The target is a DNA-binding MarR family transcriptional regulator from the Terrabacteria group.

Target sequence: MDRTDKEEFIFGSILLLSNKLQIMGDRILPDLTLKQWFLLLVISKMDADEKSVNTISSFIGSTRQNVKKMLIHLESKGFILIHKSQKDSRALNVELTKKSYQYFIDNANNAAQRVNSLFSDFSDKEIDTVKDFLEKFHGCVETYNGEDISNE

Starting nanobody, numbered sequentially along the chain: QVQLVESGGGSVQAGGSLRLSCAASGYTESILAMAWFRQAPGKGDERVAVILNLFGLTNYADSVKGRFTISQDNAKNTVYLQMNSLKPEDTALYYCASRDGVYETNEYTNWGQGTQVTVSS

Nothing here has been measured: all structures and effects on binding are computed predictions.

## Design 1: Ala33Ile and Leu54Tyr

The nanobody takes two substitutions, Ala33Ile in CDR1 and Leu54Tyr in CDR2, and predicted affinity falls. In the starting design, Ala33 only grazes the target's Lys45, while Leu54 nestles against the target's Leu41, Val42 and Lys45. The variant cannot be placed reliably, so its contacts are unknown. Both new side chains are larger, and either could crowd the area around Lys45.

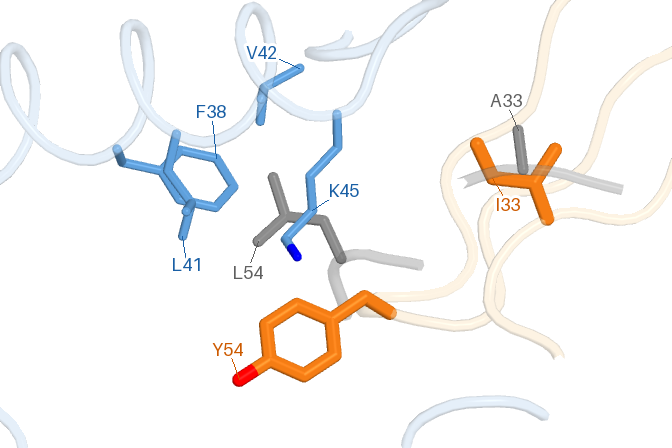
Leu54Tyr and Ala33Ile by target Phe38, Leu41, Val42 and Lys45, with old side chains gray, new ones orange and target residues blue. In every panel, a dashed line is a polar contact in that particular model; the discussion ignores those that don't recur across predictions.

## Design 2: Leu52His and Phe55Ile

Pairing Leu52His with Phe55Ile in CDR2 lowers predicted affinity. Leu52 normally rests against the target's Lys45 and Phe59, and Phe55 against its Phe38. Histidine brings polarity to a greasy contact, and isoleucine removes an aromatic ring. Either might be costly, but there is no dependable model of this complex to check.

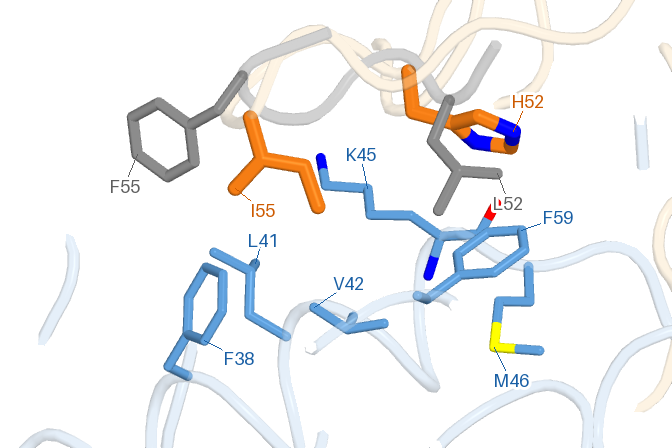
Leu52His and Phe55Ile with target Phe38, Val42, Lys45 and Phe59.

## Design 3: Leu57Asn

With Leu57Asn alone, predicted affinity drops. The original CDR2 leucine leans on the target's Phe38. Asparagine is similar in size but polar, so it is probably a poor partner for that ring, although the variant's binding arrangement is uncertain.

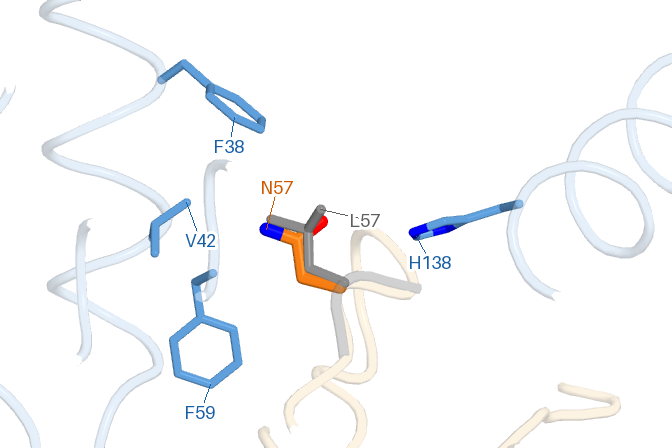
Leu57Asn, laid onto the earlier design's pose, near target Phe38, Val42, Phe59 and His138.

## Design 4: Arg99Lys and Tyr103Leu

Arg99Lys and Tyr103Leu, both in CDR3, together reduce predicted affinity. Arg99 hydrogen-bonds to the backbone of the target's Lys45 and Met46 and forms a salt bridge with its Asp47, while Tyr103 touches the target's Tyr101. Lysine keeps the charge but lacks arginine's broad, hydrogen-bonding tip. That could matter, though the variant has no trustworthy pose and Leu103 may share the blame. The starting sequence remains the working design.

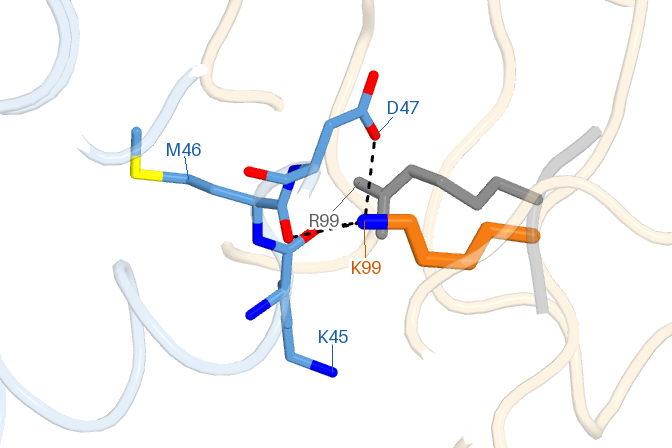
Arg99Lys beside target Lys45, Met46 and Asp47.

## Design 5: Glu107Lys

Predicted affinity rises when Glu107Lys reverses a charge in CDR3. Neither side chain makes a lasting contact with the target, so local contacts do not explain the gain. Elsewhere, the backbone of the nanobody's Phe55 picks up a hydrogen bond to the target's His138. The effect may be indirect, through loop shape or overall charge. Lys107 enters the working design.

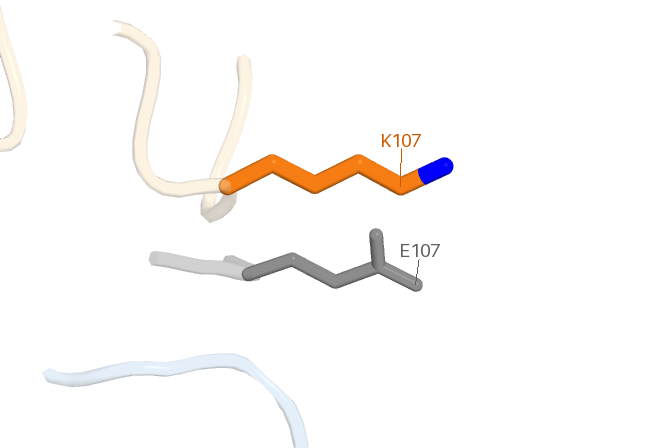
Glu107Lys, with no target residue close enough to be drawn.

## Design 6: Leu57Phe and Tyr108Glu

Combining Leu57Phe in CDR2 with Tyr108Glu in CDR3 sends predicted affinity sharply down. In the working design, Leu57 now lies against the target's Phe59, and Tyr108 against its Asp47. Phenylalanine may be too bulky for the first spot, and glutamate could be repelled by the aspartate at the second. With no reliable pose, both ideas remain guesses.

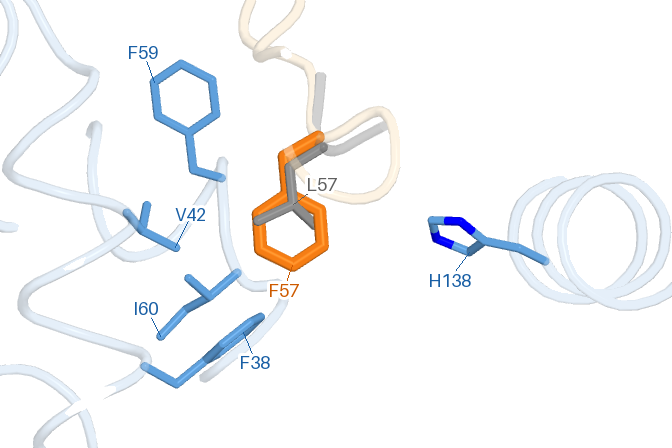
Leu57Phe among target Phe38, Val42, Phe59, Ile60 and His138.

## Design 7: Val50Ile and Arg99Ala

Val50Ile in CDR2 and Arg99Ala in CDR3 bring a large fall in predicted affinity. The nanobody's Val50 touches the target's Phe59, and Arg99 runs along the target's Lys45 and Met46, hydrogen-bonding to the Lys45 backbone. Alanine cannot supply that side-chain bond, which makes it the likelier culprit. Still, the variant's placement is unclear, and isoleucine's extra carbon could also hurt.

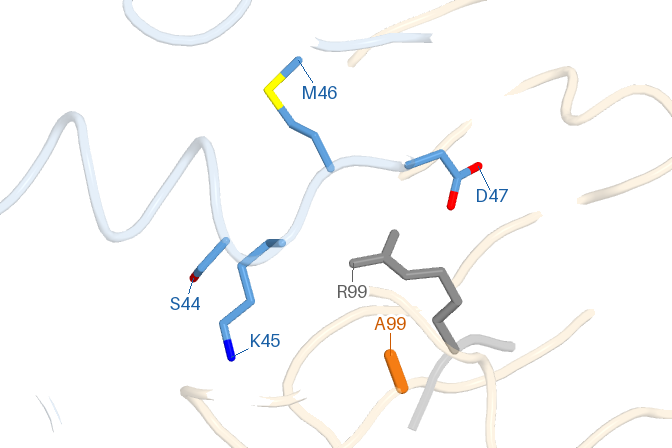
Arg99Ala next to target Ser44, Lys45, Met46 and Asp47.

## Design 8: Asn106Asp

Asn106Asp in CDR3 leaves predicted affinity about the same. Asparagine contacts the target's Asp47 and Ala48 and hydrogen-bonds to its Lys51, whereas aspartate keeps only the Ala48 contact. The lost interactions apparently contribute little, or are offset in some way the contacts do not show. The working design keeps Asn106.

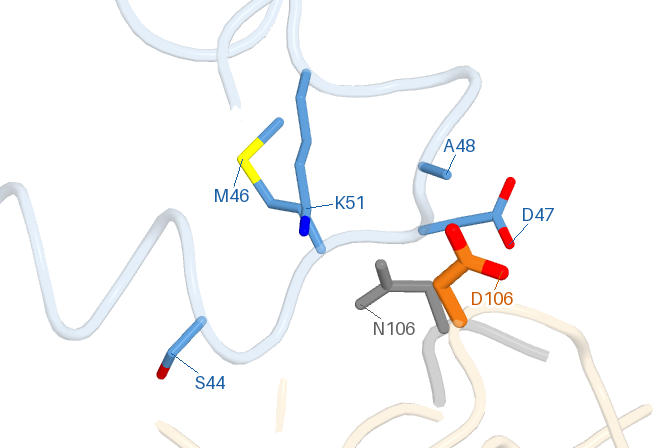
Asn106Asp with target Asp47, Ala48 and Lys51.

## Design 9: Asn53Tyr and Arg99Tyr

Under Asn53Tyr in CDR2 and Arg99Tyr in CDR3, predicted affinity falls steeply. Asn53 merely brushes the target's Lys45, while Arg99 bonds to that residue's backbone. Two bulky rings may not fit here, and no convincing complex emerges. Lysine, alanine and tyrosine at position 99 have all accompanied a decline, which suggests arginine matters, though each came with a second substitution.

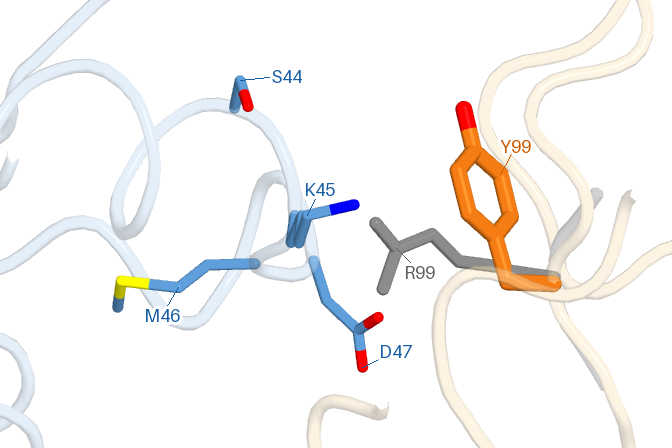
Arg99Tyr, laid onto the earlier design's pose, near target Lys45, Met46 and Asp47.

## Design 10: Leu32Glu and Asn106Lys

Leu32Glu in CDR1, together with Asn106Lys in CDR3, raises predicted affinity. Leu32 hardly reaches the target's Lys45, but glutamate lies against it and forms a salt bridge. Lys106 stays in touch with the target's Asp47 and Ala48, and trades the hydrogen bond to Lys51 for one to the backbone of Ser44.

Some contacts fade, including those from the nanobody's Leu54 to the target's Phe38 and from Phe55 to His138. The new polar interactions plausibly outweigh these losses, though neither substitution can be credited separately. Both are carried forward.

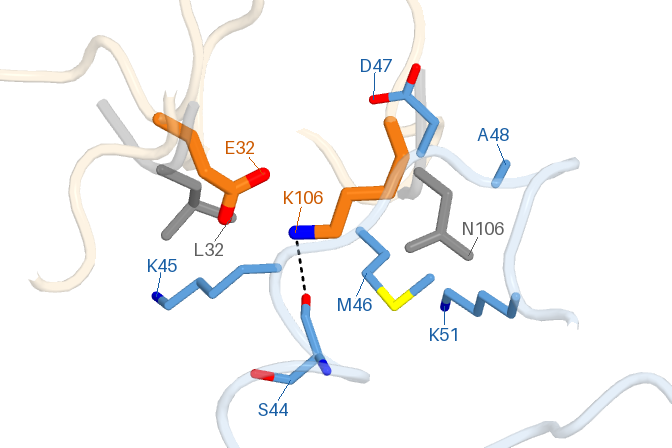
Asn106Lys and Leu32Glu around target Ser44, Lys45, Asp47, Ala48 and Lys51.

## Design 11: Leu52Phe

The single CDR2 substitution Leu52Phe causes a large drop in predicted affinity. Phenylalanine keeps leucine's contacts with the target's Lys45 and Phe59 and also reaches Met46. However, the nanobody shifts, its Val50 leaving the target's Phe59 and its Lys106 no longer resting on Ala48. The ring seems too big for this space, gaining a local contact at the expense of the wider fit.

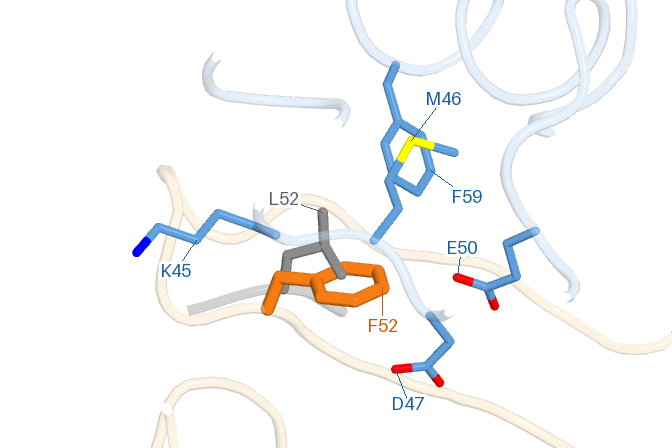
Leu52Phe with target Lys45, Met46 and Phe59.

## Design 12: Gly56Arg and Tyr103Asp

With Gly56Arg in CDR2 and Tyr103Asp in CDR3, predicted affinity goes up. Gly56 only skims the target's His138, while arginine stretches to a salt bridge with its Glu135, despite coming near the like-charged Lys131. The backbone hydrogen bond from Phe55 to His138 also returns.

Position 103 has no persistent target contact before or after. The salt bridge is therefore the more obvious explanation, but an indirect contribution from Asp103 is possible. Both substitutions join the working design.

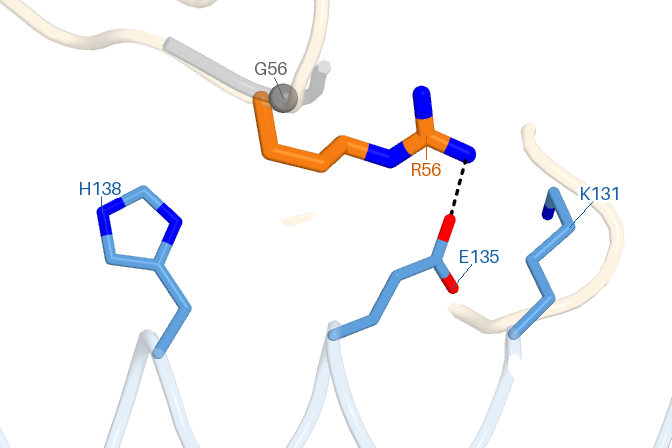
Gly56Arg near target Lys131, Glu135 and His138.

## Design 13: Leu54Ile and Lys106Leu

Predicted affinity falls a long way with Leu54Ile in CDR2 and Lys106Leu in CDR3. Isoleucine, branching closer to the backbone, still meets the target's Leu41 and Lys45 but misses Val42. Leu106 loses the hydrogen bonds that Lys106 makes to the backbone of the target's Ser44 and Ala48, and only grazes the area. Both sites loosen, so either could account for the decline.

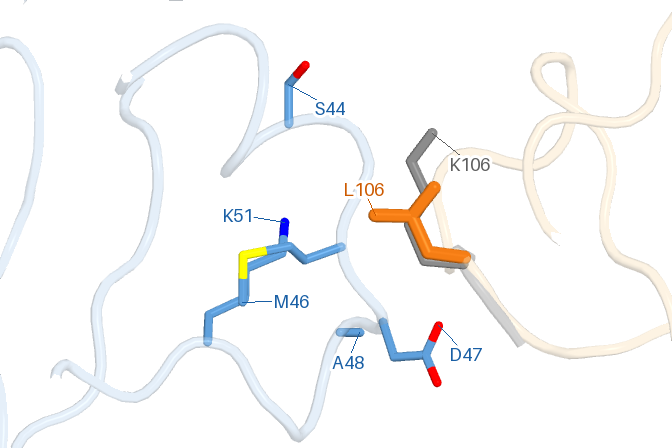
Lys106Leu beside target Ser44, Asp47, Ala48 and Lys51.

## Design 14: Glu32Asp and Phe55Tyr

Glu32Asp in CDR1 plus Phe55Tyr in CDR2 weakens predicted affinity. Aspartate, one carbon shorter than glutamate, loses the salt bridge to the target's Lys45, while Tyr55 preserves the Phe38 contact and the backbone bond to His138. The nanobody's Lys106 also leaves the target's Ala48 and sits near the like-charged Lys45, and Arg99 no longer lies against Asp47. The shortened acid looks the more probable cause, although it is not tested alone.

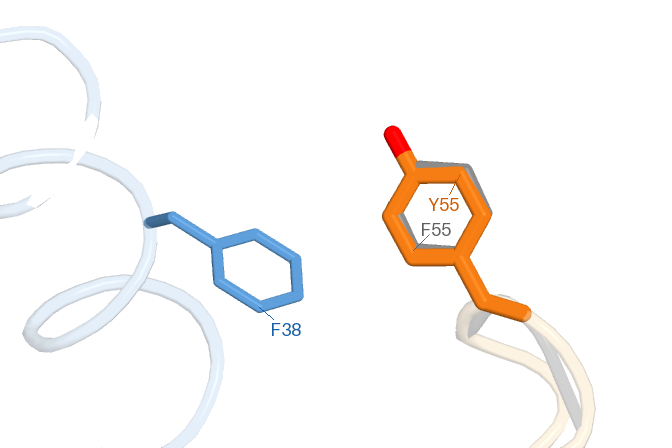
Phe55Tyr next to target Phe38.

## Design 15: Glu29Tyr

Glu29Tyr in CDR1 makes no appreciable difference to predicted affinity. Neither residue engages the target consistently. The hydrogen bond between the nanobody's Phe55 and the target's His138 disappears, hinting that it is not essential. Glu29 stays in the working design.

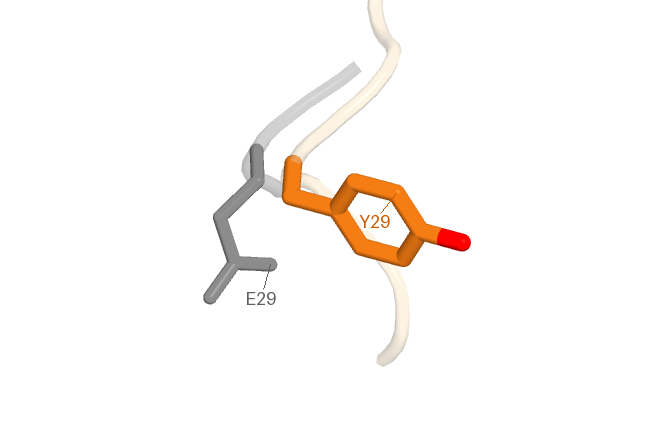
Glu29Tyr, with no target residue near enough to be drawn.

## Design 16: Leu54Glu and Thr58Leu

Two CDR2 substitutions, Leu54Glu and Thr58Leu, lower predicted affinity. Glu54 touches the target's Leu41 and Lys45, but loses Val42 and forms no salt bridge. Thr58 lightly contacts the target's Ser58 and Phe59, whereas Leu58 meets its Glu142. The nanobody's Leu52 and Leu57 gain contacts with the target's Lys45 and Phe38, respectively, while the Phe55 bond to His138 is lost. A charge on a hydrophobic patch is a plausible cost, though Leu58 may contribute.

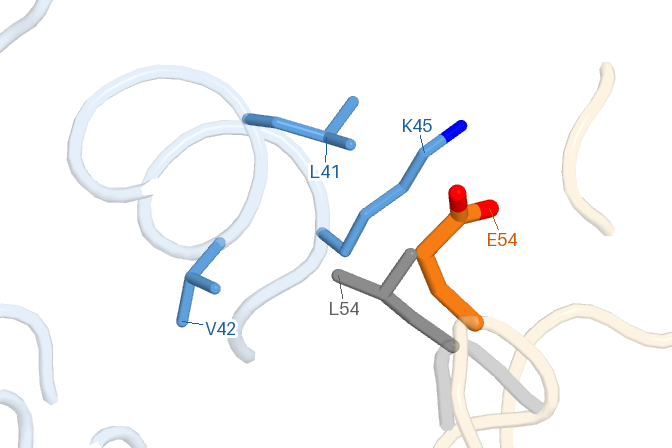
Leu54Glu with target Leu41, Val42 and Lys45.

## The resulting nanobody

Design 12 is the best overall, carrying Leu32Glu, Gly56Arg, Tyr103Asp, Asn106Lys and Glu107Lys. Its predicted affinity is far above that of the start, and its modelled interface is moderately confident.

Final sequence: QVQLVESGGGSVQAGGSLRLSCAASGYTESIEAMAWFRQAPGKGDERVAVILNLFRLTNYADSVKGRFTISQDNAKNTVYLQMNSLKPEDTALYYCASRDGVDETKKYTNWGQGTQVTVSS

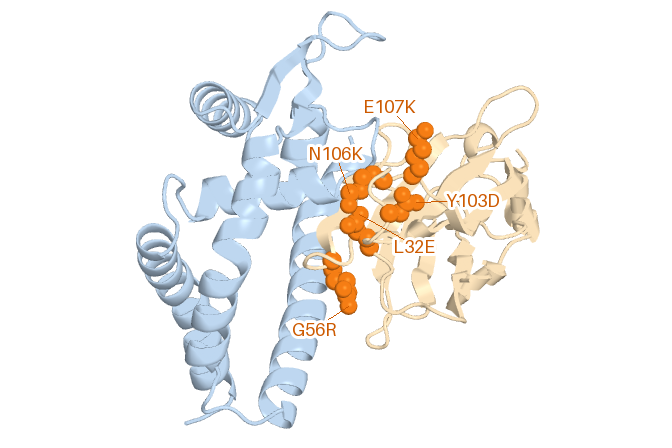
The whole final complex, with the target pale blue, the nanobody pale orange and side chains that differ from the start as orange spheres.

## What this target wants

The predictions favor a closely fitted hydrophobic CDR2 against the target's helical patch of Phe38, Leu41, Val42 and Phe59. The nanobody's Val50, Leu52, Leu54, Phe55 and Leu57 cover this surface. The clearest things to avoid are a bulky ring at 52 and a polar amide at 57, each tested alone. Leucine also appears preferable at 54, though its replacements all came in pairs.

Around that patch, the predictions favor long, charged side chains: glutamate at 32 to reach the target's Lys45, arginine at 56 for its Glu135, and lysine at 106 for the backbone of its Ser44. The target's Asp47 is met by the nanobody's Arg99, Tyr108 and framework Arg47, the last also bridging to the target's Glu50. Lysine is favored at 107, for reasons the contacts leave open.

On the weaker evidence of paired substitutions, avoid replacing Arg99, shortening the acid at 32, putting leucine at 106 or placing an acid at 108. In these models, reach and shape seem to matter as much as charge, and an extra contact can cost more than it adds if it moves the rest of the nanobody.